# A minibinder on a leucine-rich patch of ferritin

The binder covers a largely helical surface near the C-terminus of a Lachnospiraceae ferritin, a member of the iron-storage protein family. A cluster of leucines forms the middle of this patch, bordered by lysines, a glutamate, a tyrosine and smaller polar residues. The 82-residue minibinder meets it mainly with its second and third helices.

Target sequence: MNSKVAELLVAQVNKEFYSAYLYLGISKYFQQNDLSGFASWYRAQAMEEQEHALKFYDYLLDNDQDVPLPAIEAVTAEYKTVLDAVKTADKHEHYITDEINKIYDAAVSAKDYRTQLFLNWFITEQEEEEKNSKDMISKVQLLGDKPKNLYLLDKELAARK

Starting binder sequence: GEEEKQEAMKEKIVEVAESILKKAVKQGKIPADIAKIILDLLKEFAEENNSAEDAAELALLFFENNGLDEDDLEEFKEKVKQ

Folding the sequences together gives this model.
């Protein structure tokens, strides 16, 4: 594996674990604000991001690459409103999309076809993640940021597995 | 059965909501792009495992928060009951 491609894939493992940690922080905010459906939804998202991190990890090991596991950055964000929390999720998904695109560019430059094929799953996944985060912002904006207005959305979000 | 009644009612709610939103756009009460977003979100909610009662309530919340007035809300309620 090209060394730049490997370096970016290794860094992505840590970033995906950070994504899980970030979503757990968002879930905590919602639990503390009595929006348990939102909390459950973002907790499920945190578990999915852990699975994403393990996909990069497994791919690297399957291709005989070492995978250092440095410290994951602390989640220090505090949210004043529901809109702040859901916007943070959307901003983060766009950041992850950009980082995945950087790995893809490196794989193209290195003619690393196996890594390109591996990354196609994440390109499709990020399209859905960005759609979900954008839709969440729209719903909160159009319903209003008050608990009575979010009750039905909270109930819907609680149905996620 | 009851599931078919729920799905039929949810389809009606979306159709009535679309009619009300199109009228509100023509009246300048709501921007066309916002009305489209609301309609798309209602369709998504109706496609999920949600009750028709909850779908109607969600439509009313969207309308109330986005420039539709009490007459529009009452028209929606009346047409959904028909």
């Amino acid at each position: 594996m090209n060394s730049k491609v490997a370096e970016l894939l290794v860094a992505q493992v840590n970033k995906e674990f950070y994504s899980a940690y970030l979503y757990l922080g968002i879930s905590k905010y919602f639990q503390q604000n009595d929006l348990s459906g939102f909390a459950s939804w973002y907790r499920a998202q945190a578990m999915e991001e852990q699975e994403h991190a393990l996909k990069f990890y497994d791919y690297l090991l399957d291709n005989d690459q070492d995978v250092p596991l440095p410290a994951i950055e602390a989640v220090t964000a505090e949210y004043k409103t529901v809109l702040d929390a859901v916007k943070t999720a959307d901003k983060h998904e766009h950041y992850i999309t950009d980082e995945i695109n950087k790995i893809y560019d490196a794989a193209v430059s290195a003619k690393d076809y196996r890594t390109q094929l591996f990354l196609n799953w994440f390109i499709t996944e990020q399209e859905e993640e960005e759609k979900n985060s954008k839709d969440m912002i729209s719903k909160v904006q159009l319903l209003g940021d008050k608990p009575k207005n979010l009750y039905l959305l909270d109930k819907e979000l609680a149905a996620r597995k | 059965g009851e599931e078919e009644k729920q799905e039929a009612m949810k389809e009606k709610i979306v159709e009535v909501a679309e009619s009300i939103l199109k009228k509100a756009v023509k009246q300048g009460k709501i921007p066309a792009d916002i009305a489209k977003i609301i309609l798309d979100l209602l369709k998504e909610f109706a496609e999920e495992n949600n009750s028709a009662e909850d779908a109607a309530e969600l439509a009313l919340l969207f309308f109330e928060n986005n420039g539709l007035d009490e007459d529009d809300l009452e028209e929606f309620k009346e047409k959904v009951k028909q």

Every complex described here is a computed model, and every binding outcome is a prediction drawn from such models rather than a measurement. Each candidate is made from the best design so far, called the reference, and is compared with it. Below, two-digit residue numbers belong to the binder and three-digit numbers to the target.

## The connecting loop and the face of helix 3

The first candidate changes Asn50 to Gly in the loop between binder helices 2 and 3, where the asparagine only grazes the target's Glu156. The mutation is predicted to be neutral, and the starting design remains the reference. Glycine makes no lasting contact, which suggests that the original touch contributes little in this setting.

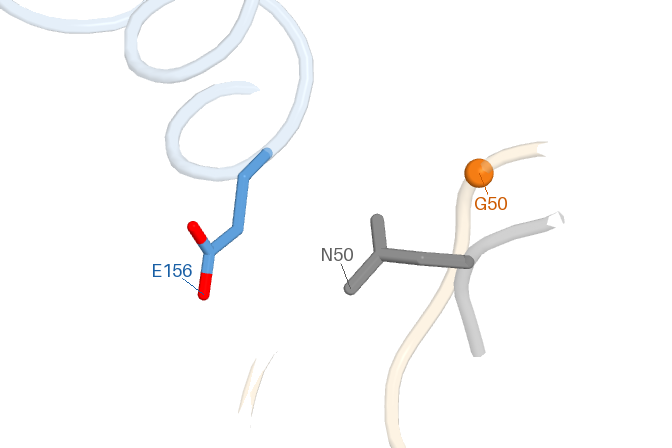
Asn50 to Gly near target Glu156, with the old side chain in gray, the new residue in orange and the target in blue. Dashes in these pictures mark polar contacts in a single prediction; a bond that most other predictions lack is treated as absent in the text.

The next candidate combines Glu48 to Lys with Phe62 to Leu. Glu48, in the same loop, brushes target Glu156, while Phe62 on helix 3 rests against Leu142 and Leu143. The result is a large predicted gain, and both mutations are carried forward.

Lys48 lies along Glu156 and forms a salt bridge with it, and Leu62 keeps the partners of the phenylalanine. Elsewhere, binder Ile38 comes into contact with Leu142, and Asn65 loses its hydrogen bond to the Leu143 backbone. Replacing a like charge with an opposite one plausibly helps, and leucine may fit the target's leucines more easily than a rigid ring does. Neither mutation is tested alone, so the credit cannot be divided.

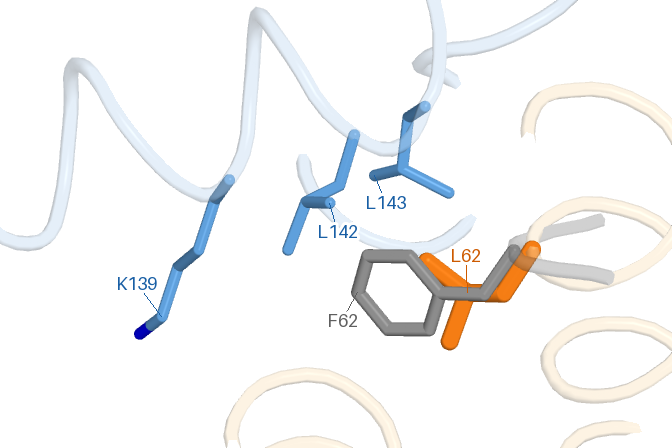
Phe62 to Leu, with target Lys139, Leu142 and Leu143.

Leu61 to Ser alters a helix 3 residue that leans on the ring of target Tyr151 in the new reference. This candidate is a far poorer predicted binder and is set aside. Its model settles on no reliable binding arrangement, so new contacts cannot be read from it. A small hydroxyl side chain probably cannot replace the nonpolar surface that leucine offers the tyrosine.

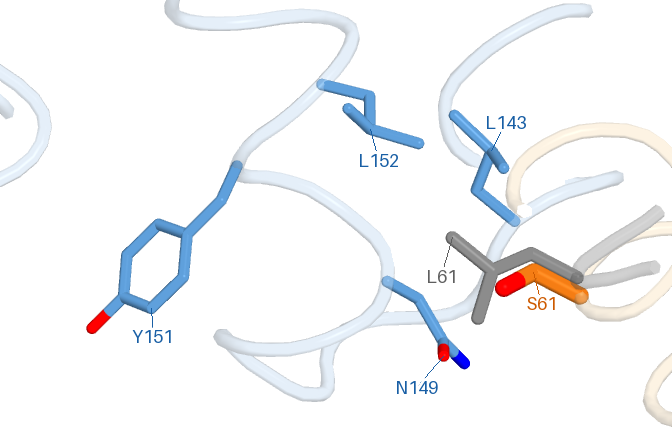
Leu61 to Ser, with target Leu143, Asn149, Tyr151 and Leu152.

One helical turn away, Leu58 to His replaces a side chain that touches both Leu143 and Leu152 of the target. A predicted loss follows, and leucine stays. Histidine still reaches the same partners, and binder Phe45 gains a contact with Leu152, so missing contacts do not explain the result. The likely cost is burying polar ring nitrogens among side chains that cannot hydrogen-bond to them.

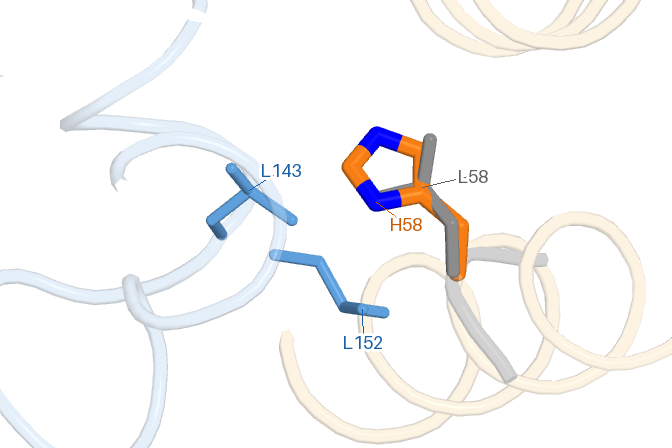
Leu58 to His beside target Leu143 and Leu152.

## The charged rim at target Lys139 and Glu156

On binder helix 2, Glu44 forms a salt bridge with Lys139 while lying close to the like charge of Glu156. Changing Glu44 to Pro is predicted to be strongly deleterious, and the reference stands.

Proline has no steady contact with the target, and the changes spread. Leu58 leaves Leu143, Phe45 meets Leu152, and the Asn65 hydrogen bond moves from the backbone of Leu142 to that of Leu143. Proline lacks the amide hydrogen that a helix relies on, so a distorted helix may add to the cost of the lost salt bridge.

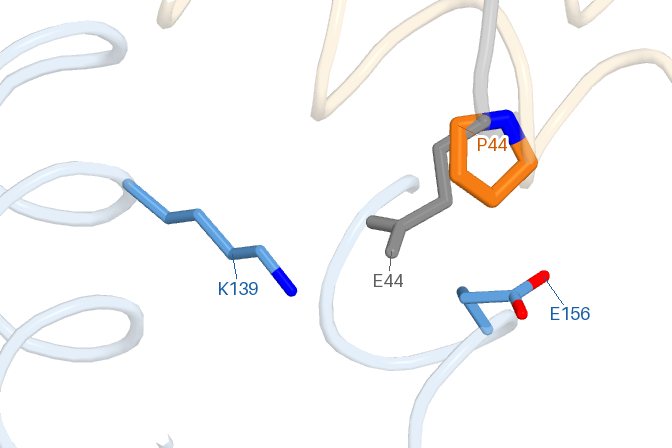
Glu44 to Pro, with target Lys139 and Glu156.

Another candidate pairs Glu44 to His with Lys48 to Trp, replacing the binder's salt-bridge partners for Lys139 and Glu156, respectively. The predicted loss is large, and neither mutation is kept. The binder can no longer be placed on the target with confidence. Loss of charge pairing is a reasonable explanation, although the bulk of tryptophan could also interfere, and the two effects cannot be separated.

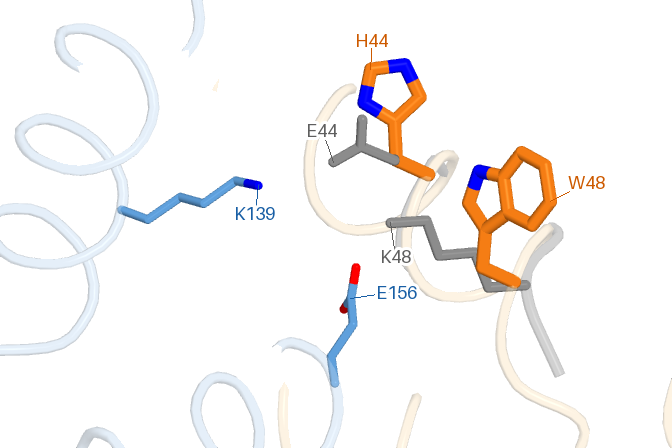
Glu44 to His and Lys48 to Trp, laid onto the reference pose, with target Lys139 and Glu156.

## The nonpolar center and its tyrosine edge

Leu61 to His returns to the binder position that rests against target Tyr151. It gives a much poorer predicted binder, so the reference is unchanged. The modeled complex is too uncertain to show what histidine touches. Since both a small polar residue and a larger polar ring fare badly here, the position appears to depend on the hydrophobicity or shape of leucine, beyond mere size.

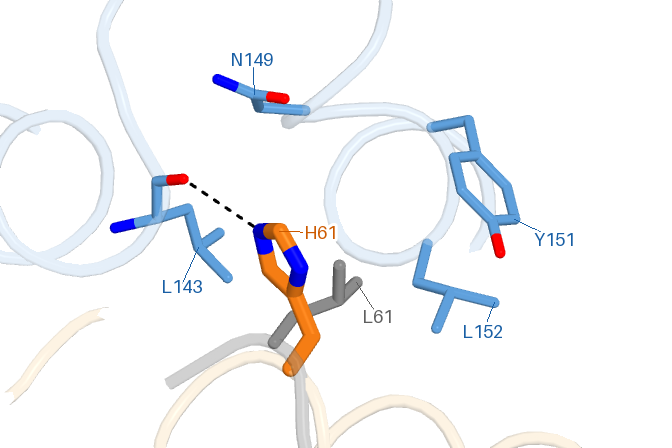
Leu61 to His, with target Leu143, Asn149, Tyr151 and Leu152.

On helix 2, Leu41 to Phe enlarges a side chain that lies against target Lys139. The mutation is predicted to be beneficial and becomes part of the reference. Phe41 keeps the Lys139 contact and extends to Leu143 and Leu153, while binder Phe45 settles against Leu152. The ring probably fills nonpolar space that leucine cannot reach, tying helix 2 more closely to the target's leucine cluster.

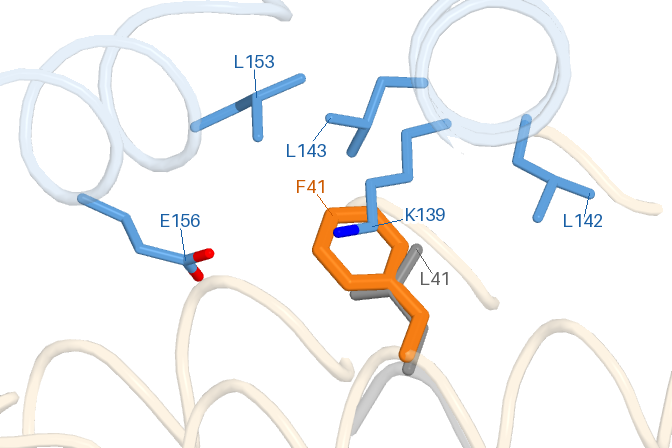
Leu41 to Phe among target Lys139, Leu142, Leu143, Leu153 and Glu156.

## Helix 4 and the length of helix 3

Glu78 to Arg reverses a charge on binder helix 4, at a position with no sustained target contact. Predicted binding is essentially unchanged, and the mutation is not adopted. Arginine also stays clear of the target, so the charge is presumably too remote to matter.

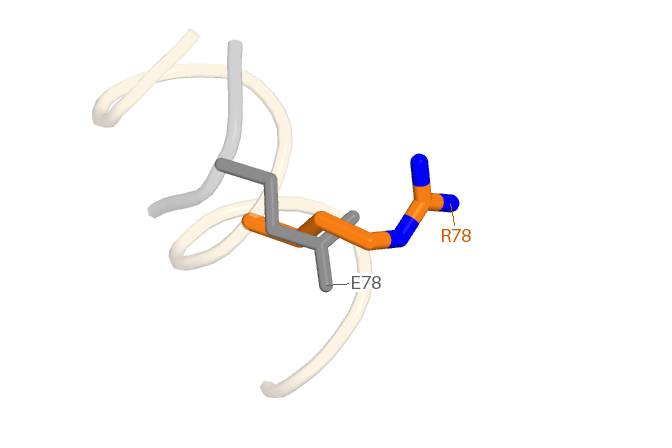
Glu78 to Arg, with no target residue near enough to be drawn.

Asn65 on helix 3 hydrogen-bonds to the backbone of target Leu142 and touches Leu143. Lengthening Asn65 to Gln brings neither a predicted gain nor a loss, and asparagine is retained. Glutamine still touches Leu143 but gives up the hydrogen bond, and binder Leu58 loses its contact with Leu143. The bond may be worth little because water can satisfy the same groups.

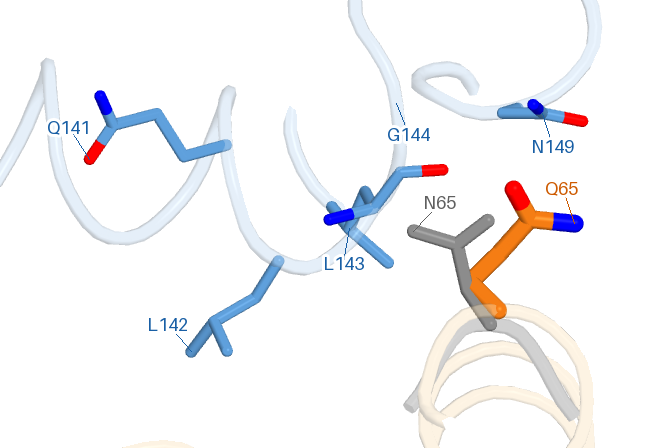
Asn65 to Gln, with target Gln141, Leu142, Leu143, Gly144 and Asn149.

Leu58 to Val and Leu62 to Trp together redistribute bulk along helix 3. In the reference, Leu58 spans target Leu143 and Leu152, and Leu62 sits against Leu142 and Leu143. This pair is predicted to be highly deleterious and is dropped. No dependable pose emerges. Valine is shorter and less suited to a helix, while tryptophan may be too large for its site. Either could be responsible, but hydrophobicity alone appears insufficient.

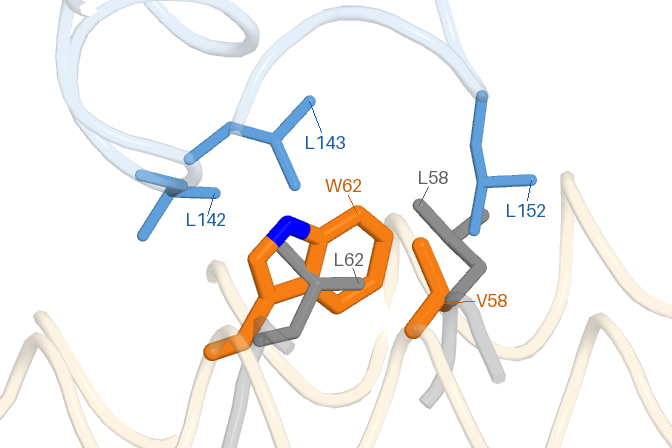
Leu58 to Val and Leu62 to Trp, with target Leu142, Leu143 and Leu152.

Glu57 to Gln removes the charge from a helix 3 residue that lies against target Leu152. The candidate is a comparable predicted binder and does not displace the reference. Glutamine preserves the contact, which probably relies on the methylene groups common to both side chains.

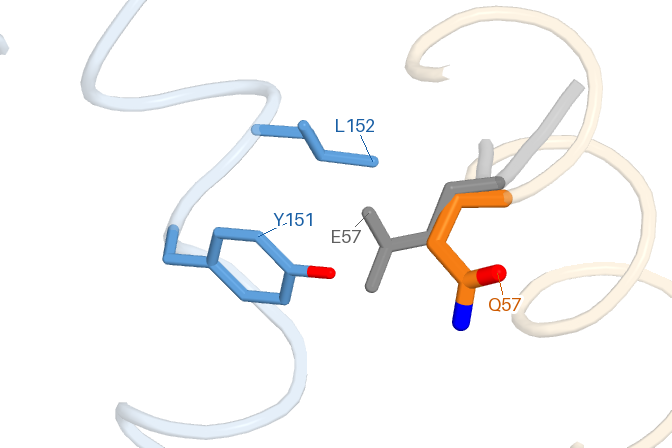
Glu57 to Gln beside target Tyr151 and Leu152.

## Across the leucines, from target Leu142 to Leu152

Ile37 to Lys puts a charge on helix 2 where isoleucine contacts target Leu142. This candidate is a better predicted binder and becomes the reference. Lys37 rests on the same leucine and forms no salt bridge with the target, so the contacts do not explain the gain. One possibility is that its hydrocarbon stem preserves the packing while its charged tip suits a partly exposed position.

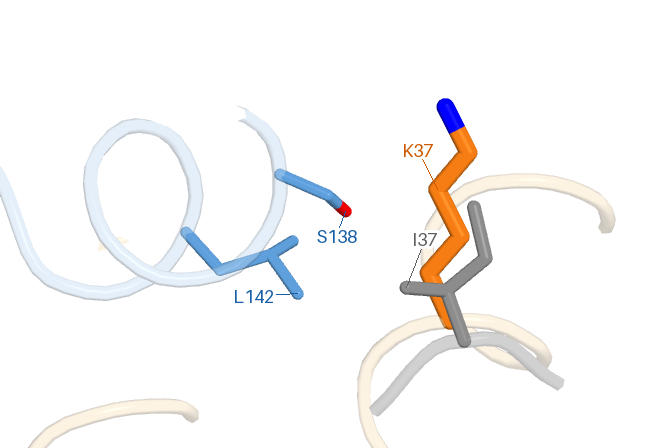
Ile37 to Lys, with target Ser138 and Leu142.

Leu58 to Arg with Leu61 to Asp puts charges on helix 3, where Leu58 meets target Leu143 and Leu152 and Leu61 meets Tyr151. A large predicted loss results, and both leucines stay. The model offers no trustworthy placement of the binder. Burying charges against nonpolar surface is probably costly, in line with the earlier polar substitutions at each position, though the share of each mutation is unknown.

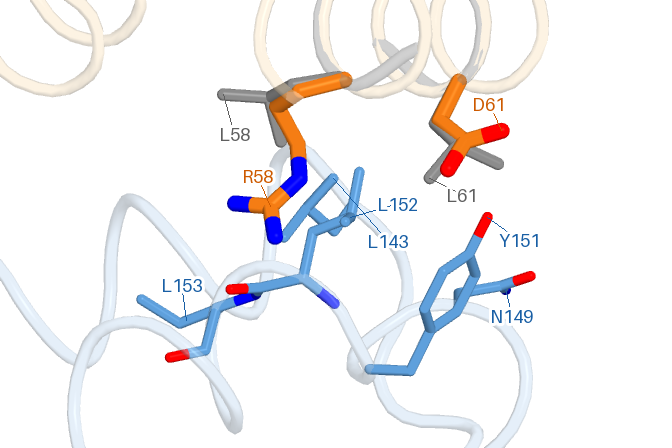
Leu58 to Arg and Leu61 to Asp, laid onto the reference pose, with target Leu143, Asn149, Tyr151, Leu152 and Leu153.

Leu58 to Met exchanges the branched side chain between target Leu143 and Leu152 for an unbranched one. The predicted effect is neutral, and the reference keeps leucine. Methionine holds both partners, while binder Phe41 gains a contact with Leu142 and Phe45 parts from Leu152. Set beside the histidine result, this suggests that the site accepts a different shape if the side chain is nonpolar and similar in size.

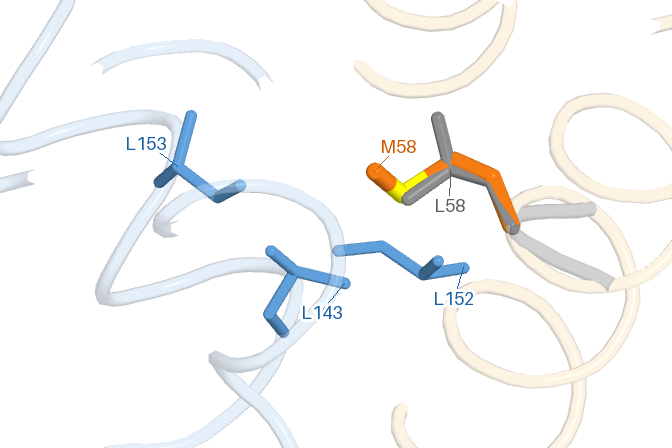
Leu58 to Met, with target Leu143, Leu152 and Leu153.

## The interface as a whole

The best design overall carries Ile37 to Lys, Leu41 to Phe, Glu48 to Lys and Phe62 to Leu. It is a far better predicted binder than the starting design, and its interface is modeled with confidence.

Final binder sequence: GEEEKQEAMKEKIVEVAESILKKAVKQGKIPADIAKKILDFLKEFAEKNNSAEDAAELALLLFENNGLDEDDLEEFKEKVKQ

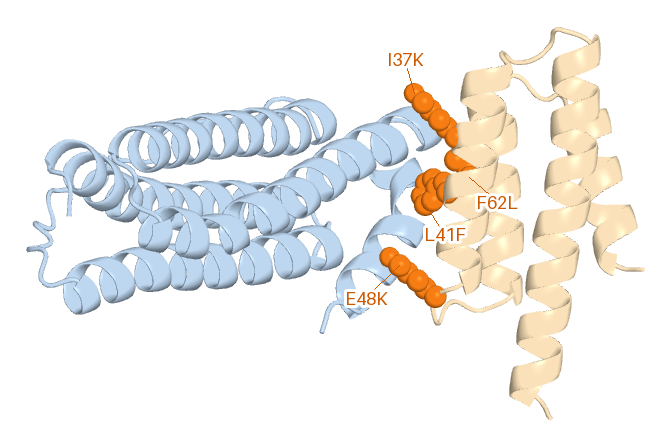
The final complex, with the target in pale blue, the binder in pale orange and the side chains that differ from the start as orange spheres.

The predictions favor a binder that covers target Leu142, Leu143, Tyr151 and Leu152 with medium-sized nonpolar side chains from helix 3: leucine or methionine at position 58, and leucine at 61 and 62. On helix 2 they prefer phenylalanine to leucine at 41, where the ring reaches Leu143, and lysine to isoleucine at 37. At the rim they favor complementary charges, with Glu44 facing target Lys139 and Lys48 facing Glu156, although the support for Lys48 and Leu62 comes only from paired mutations. Binder Asp54 also pairs with target Lys155, but its importance is untested.

Binder positions 50, 57, 65 and 78 tolerate the substitutions tried, without predicted benefit. The predictions argue against polar or charged residues at 58 and 61, proline at 44, the joint replacement of Glu44 and Lys48 with aromatic residues, and valine at 58 combined with tryptophan at 62.